The binder covers a mixed surface on a bacterial polyketide cyclase. Loops and helices of the target bring together a greasy patch of phenylalanines and methionines, bordered by serines, glutamines and glutamates. Against it sits a 75-residue helical minibinder.

Target sequence: MTGNGNEVQLEITRIVKAPLELVYSVWTQPEHLAAWWGPTGMELTVKALDVRPGGLFHYGMKSPEGFEMFGRFSYREVEAPTKLVYVTSFADSEGNIIRAPFSPVFPLEIITELTMTEEDGHTIITMKGGPINATEEEIQFYASMKGSMEQGFGGTFKQLDDYLAKLTA

Starting binder: HKTKEERGEEILEQDPTKAGIYKYPLVALLENNIITEEELKEFIKMTPEEKMQFISEGMQKDFEKYKREKKEENQ

Structure prediction before any mutation:
């Protein structure tokens, strides 16, 4: 899924060493998400998780010094076990959408399509998406940050790999 | 001989509580000469509020540079 006609999008494909049903479950159950989702070094708390069209994933991220931020997914499509479409935003503690604390021009809403297919006992995850309902300046800012965001998701996917390895050992 | 990216990552590892959400933007700022290694060493000593302000200012400077360079490419 992509944004409007001048879209900038991020696409990441990753092969994980776990069967499809397990991979889907670690993206859709609160105990799993709490263990691997989010930035390295921050404690993740799942405040709400309702994986269905119109449902909300609301989470907190807290540093050891007590700095806290929140994020949210608003699910658009859920096709278990192969597809999730959701809109991500920064949030306040009550789950309302807010602007990113580090930039007034970071897009408010990023739509993401996550797809999963199985090959030889492994799962191929494709995550792609980009800004929606965004101004031209917000789209430019997103484009300027693509490299940094790709590197950040690389770290998150390493956490996923490590978590899956623990589950399958 | 370490790259700028490697040196930036080593500095940020001294503040592991910030690695995930700030690490890659800060390394990008260092690589783009928006901030210096000395400034990054001071960053890890800042309060959370000071860190957010530092990042926000750096990202705005970097974005203004990006916009200027894109305009020059189109001329």
């Amino acid at each position: 899924m992509t944004g409007n006609g001048n879209e900038v999008q991020l696409e990441i494909t990753r092969i994980v060493k776990a069967p499809l049903e397990l991979v889907y479950s670690v993206w859709t159950q609160p105990e799993h998400l709490a263990a691997w989702w989010g930035p390295t070094g921050m404690e993740l708390t799942v405040k709400a998780l309702d994986v269905r069209p119109g449902g909300l994933f609301h989470y907190g991220m807290k540093s050891p010094e007590g700095f806290e931020m929140f994020g949210r997914f608003s699910y658009r499509e859920v096709e278990a076990p192969t597809k999730l479409v959701y809109v991500t935003s920064f949030a306040d503690s009550e789950g309302n959408i807010i602007r990113a604390p580090f930039s007034p021009v970071f897009p408010l809403e990023i739509i993401t399509e996550l797809t999963m297919t199985e090959e030889d006992g492994h799962t191929i995850i494709t995550m792609k998406g980009g800004p929606i309902n965004a101004t031209e300046e917000e789209i430019q800012f997103y484009a300027s940050m693509k490299g940094s965001m790709e590197q950040g998701f690389g770290g998150t996917f390493k956490q996923l790999d490590d978590y899956l390895a623990k589950l399958t050992a | 001989h370490k790259t700028k990216e490697e040196r930036g990552e080593e500095i940020l590892e001294q503040d592991p509580t910030k690695a995930g959400i700030y690490k890659y933007p800060l390394v990008a700022l260092l690589e783009n000469n928006i901030i210096t290694e000395e400034e990054l060493k001071e960053f890890i000593k800042m309060t959370p509020e000071e860190k957010m302000q530092f990042i926000s200012e750096g990202m705005q400077k970097d974005f203004e540079k990006y916009k200027r360079e894109k305009k020059e490419e189109n001329q």

Every structure here is computed, and every effect on binding comes from a calculation rather than an experiment. Each round makes substitutions in the binder, working from the best design so far, and only improvements are carried forward.

Round 1 is Y24N+F63Y, under which predicted binding is far worse. In the starting binder, Y24 lies against target S148, Q151 and G152, while F63 nestles among target V105, E137, Q140 and F141. The variant cannot be placed reliably on the target, and either substitution could be responsible.

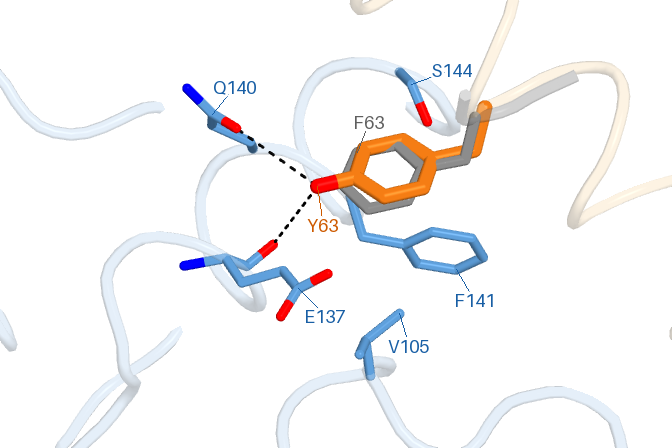
F63Y beside target V105, E137, Q140 and F141, with the old side chain in gray, the new one in orange and target residues in blue. Each close-up shows one of several predicted models, with close polar atoms joined by dashes; the text counts only contacts that most of the models share.

After F63A in round 2, the binder is expected to show a large loss in affinity. Again, no dependable binding arrangement emerges, and this time there is only one change to blame. Alanine's methyl group probably cannot fill the space that the ring occupies beside target V105 and F141.

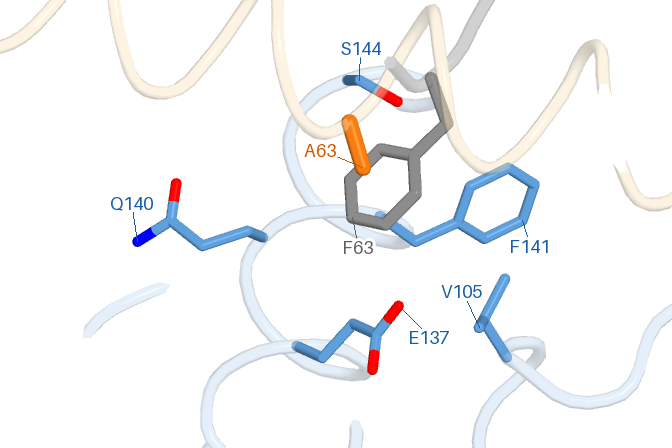
F63A with target V105, E137, Q140 and F141.

Assuming the binder acquires G20M+P25L+F63K in round 3, the modelled complex is far less stable, and its geometry is uncertain. Beforehand, binder G20 shares a backbone hydrogen bond with target T40, and P25 grazes target S148. Trading the F63 ring for a charged chain might explain the loss, but the effects cannot be separated.

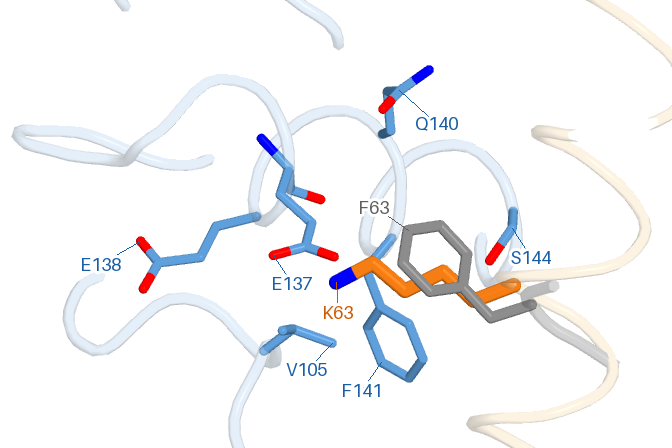
F63K laid onto the earlier design's pose, near target V105, E137 and F141.

Under K51E+M59L in round 4, predicted binding is better, and both substitutions are kept. Binder L59 retains methionine's contacts with target F102 and M145 but gives up F141. Elsewhere, binder E5 gains a hydrogen bond to target Q151 and Y22 meets target F102, while the G20 backbone bond is lost. E51 puts a negative charge near target E65, so leucine seems the likelier source of the gain.

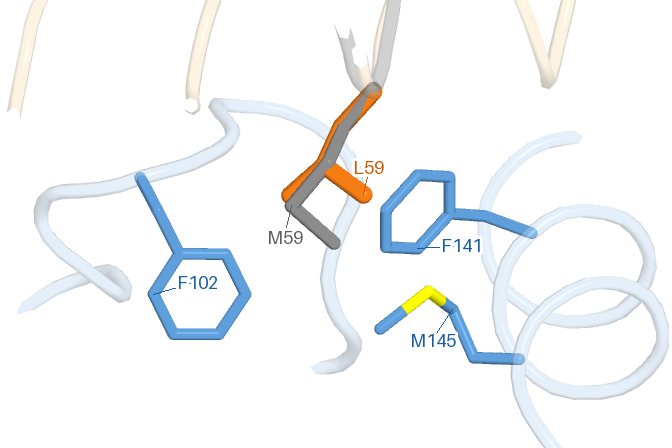
M59L among target F102, F141 and M145.

After G20N+Y24F+S56N in round 5, computed affinity falls far below that of the best design so far. The asparagines look reasonable, with N20 bonding to the target backbone at T40 and N56 preserving serine's bond at F102. However, binder F24 loses tyrosine's contact with target S148, and binder I21, Y22 and P25 each shed packing. That loosening may outweigh the added hydrogen bond.

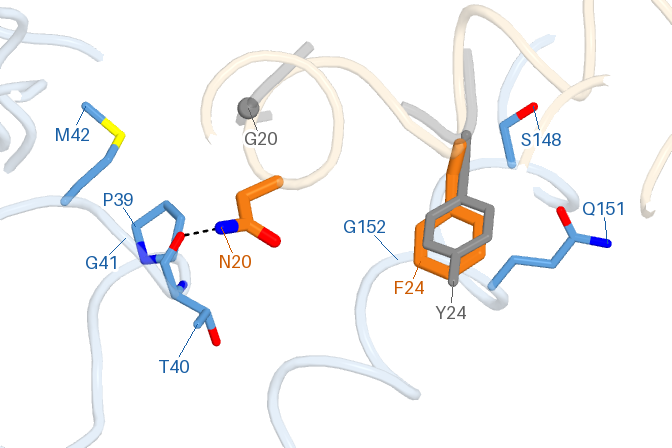
Y24F and G20N with target T40, S148, Q151 and G152.

Assuming the binder takes on A28Q in round 6, the complex is predicted to be more stable. Alanine hardly reaches target S148. Glutamine hydrogen-bonds to that serine and to the backbone of target S144, and rests against M145, while binder Y24 adds a backbone bond to S148. A longer side chain ending in an amide appears well suited to this partly polar helix. Q28 is carried forward.

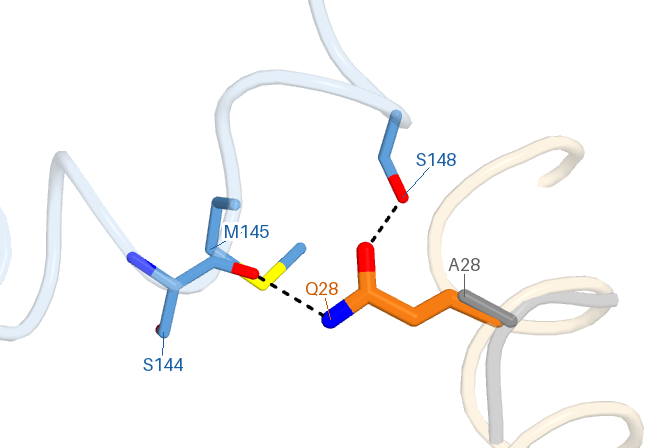
A28Q facing target S144, M145 and S148.

Under P25F in round 7, modelled binding is essentially unaffected. Binder P25 already touches target M145 and S148, and phenylalanine keeps both while adding F102. The extra contact brings no clear benefit, so proline stays.

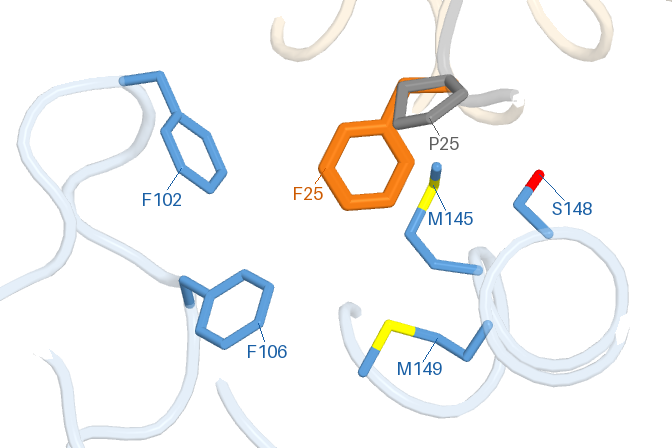
P25F near target F102, M145 and S148.

After Q28E in round 8, the binder shows a predicted loss in affinity. Glutamate still hydrogen-bonds to target S148, but lets go of M145 and the S144 backbone. Glutamine's amide can donate a hydrogen bond to a backbone carbonyl and a carboxylate cannot, which plausibly separates these two similarly shaped residues.

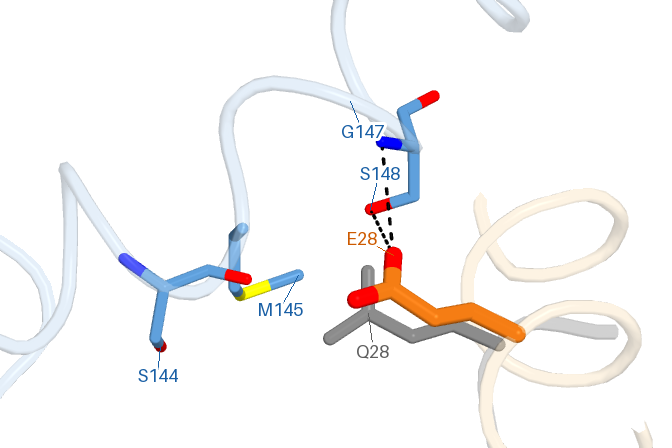
Q28E alongside target S144, M145 and S148.

With T17L+M52A in round 9, the complex is expected to be far less stable. Binder M52 lies across target F67, P101 and F102, whereas alanine makes no lasting contact. Position 17 trades target P64 for S63 and E65, the binder shifts, and its Q28 loses the bond to target S148. Stripping methionine from the aromatic patch is the likelier cause, though it is not tested alone.

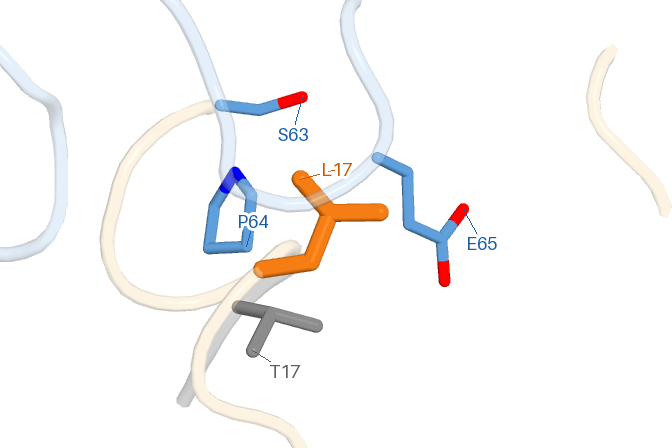
T17L by target S63, P64 and E65.

Under Y24T+Q28T+L59V in round 10, computed binding is far worse. All three side chains shrink. T24 still touches the same target residues, but T28 holds only S148, and V59 exchanges target F102 and M145 for F141. These short, branched replacements probably lack the reach to cover the central patch.

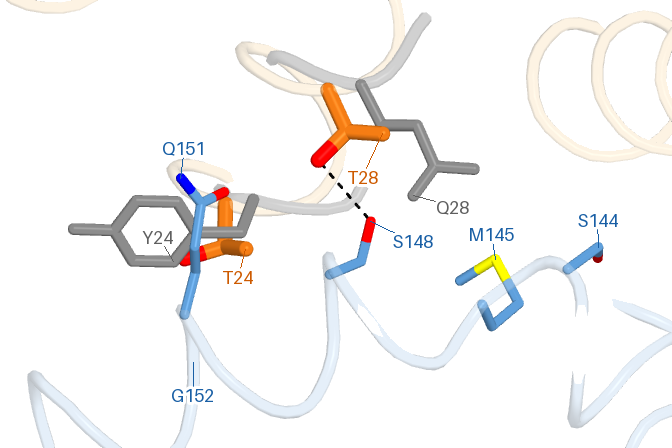
Y24T and Q28T with target S144, M145, S148, Q151 and G152.

After E5V+E51T in round 11, predicted affinity is about level with the best design so far, and neither is kept. V5 gives up the hydrogen bond to target Q151, while T51 removes the like charge near target E65. A loss and a gain may cancel, or both may be small.

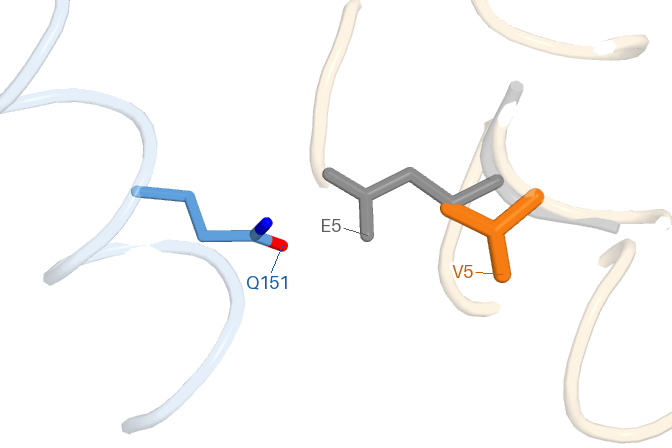
E5V next to target Q151.

Assuming the binder picks up T17Y+P48K+E51R in round 12, the modelled complex is about as stable as before. Y17 leans on target E65 instead of P64, and K48 reaches target F67. Arginine has the charge to pair with E65, yet R51 finds no consistent partner. None of the three goes forward.

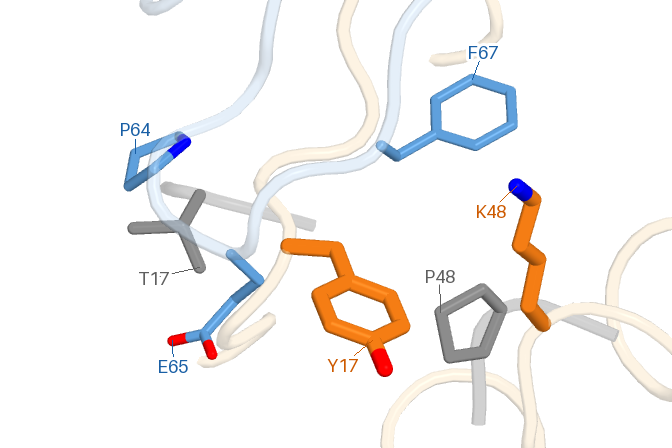
T17Y and P48K near target P64, E65 and F67.

Under Y24R+Q28I+F63K in round 13, binding is predicted to be far worse. Two interface rings become charged chains, and isoleucine cannot make the side-chain hydrogen bonds of Q28. Any of these could hurt, but the binder's placement is too uncertain to read new contacts.

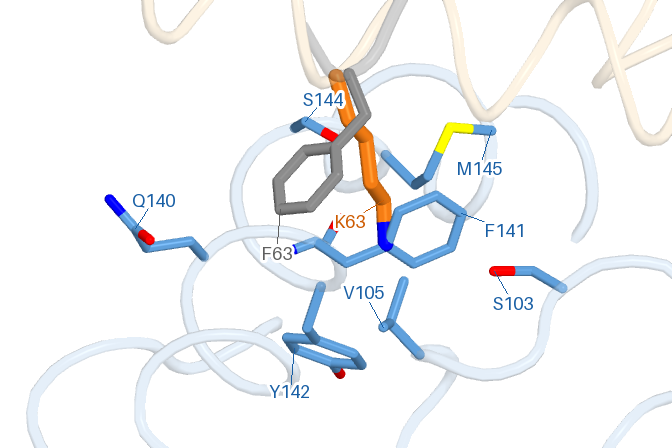
F63K overlaid on the earlier design's pose, with target V105, Q140 and F141.

After M52R+I55T+F63Y in round 14, expected affinity drops steeply, again without a trustworthy model of the complex. Binder M52 and F63 both occupy hydrophobic sites, while I55 only brushes target F102. Each replacement is more polar, which probably suits this greasy surface poorly.

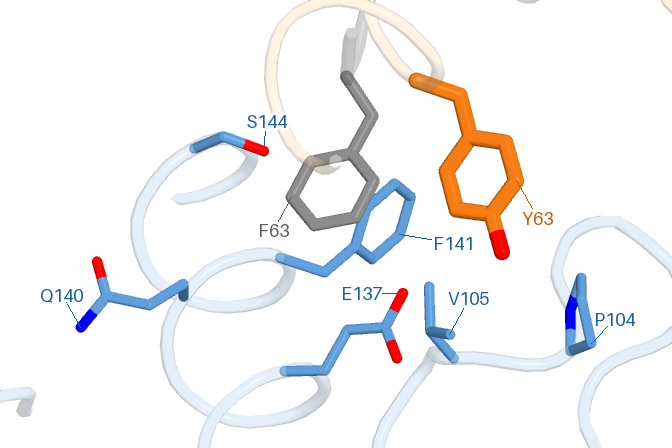
F63Y among target V105, E137, Q140 and F141.

Given K18Y+Y22F in round 15, the computed stability of the complex is about the same. Binder K18 has a salt bridge to target E65, which Y18 forfeits, while F22 adds target F67 to its contact with F102. Extra packing may offset the missing charge pair, and the best design so far is unchanged.

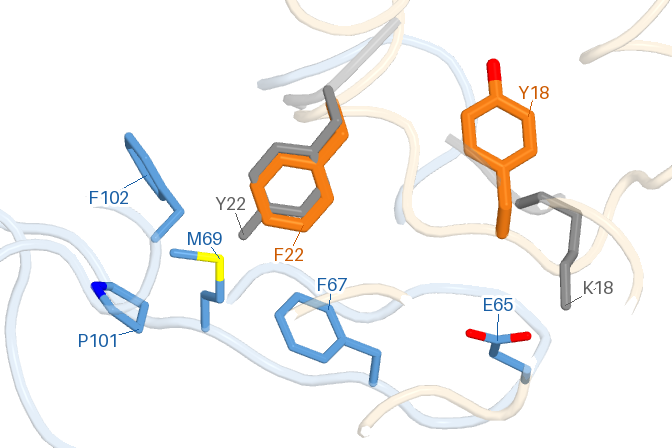
Y22F and K18Y with target E65, F67 and F102.

Under T17G+V27L+E51K in round 16, predicted binding is better, and all three are kept. Restoring lysine at position 51 replaces a like-charge encounter with a salt bridge to target E65. G17 only skims that target loop, but binder P16 and K18 now settle against its E65 and P64, perhaps helped by glycine's flexibility. Position 27 has no persistent target contact before or after. The salt bridge is an appealing explanation, though its share is unknown.

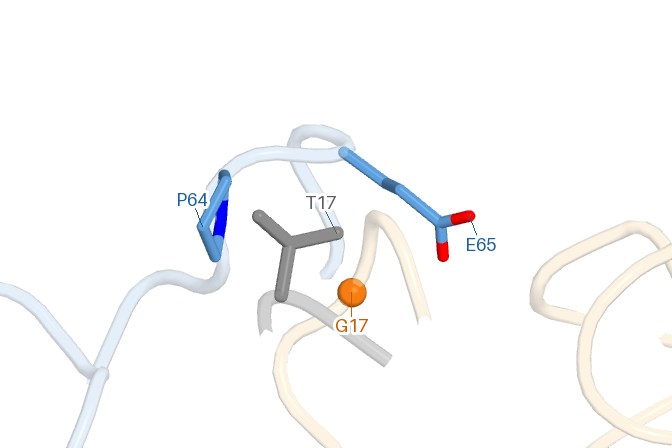
T17G beside target P64 and E65.

After D15G+K67Y in round 17, the binder is expected to lose affinity. G15 removes a negative charge near target E65, which ought to help, but Y67 gives up lysine's salt bridge with target E137 and rests on Q140. The broken pair may be the cost, although contacts around the binder's loop also rearrange.

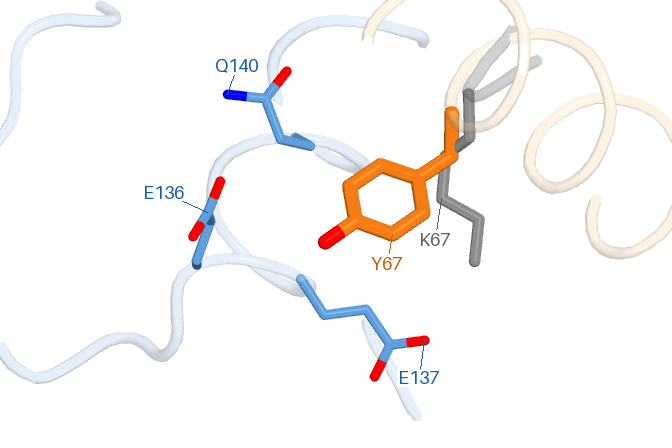
K67Y near target E136, E137 and Q140.

The best design overall comes from round 16. It differs from the start by T17G+V27L+A28Q+M59L and is predicted to bind far better, with a confidently modelled interface.

Final binder: HKTKEERGEEILEQDPGKAGIYKYPLLQLLENNIITEEELKEFIKMTPEEKMQFISEGLQKDFEKYKREKKEENQ

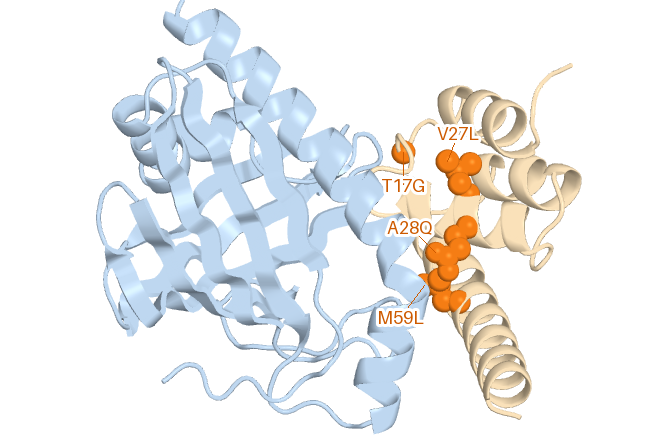
The whole final complex, with the target in pale blue, the binder in pale orange and side chains that differ from the start as orange spheres.

So what does this target want? The predictions favor broad hydrophobic coverage, with binder F63 against target V105 and F141, M52 across target F67, P101 and F102, and L59 on target F102 and M145. Binder I21 and Y22 extend that surface, and Y24 covers target S148, Q151 and G152. Every variant that replaces Y24, M52 or F63 fares far worse, although only F63 is tested alone.

Around that core, the predictions favor a neutral glutamine at binder position 28, long enough to bridge target S144 and S148. More tentatively, they favor lysines at 51 and 67 opposite target E65 and E137. They argue against shrinking the hydrophobic anchors to small side chains, making those anchors charged, or putting an acid at 28, and they give no reward for a bulkier ring at 25.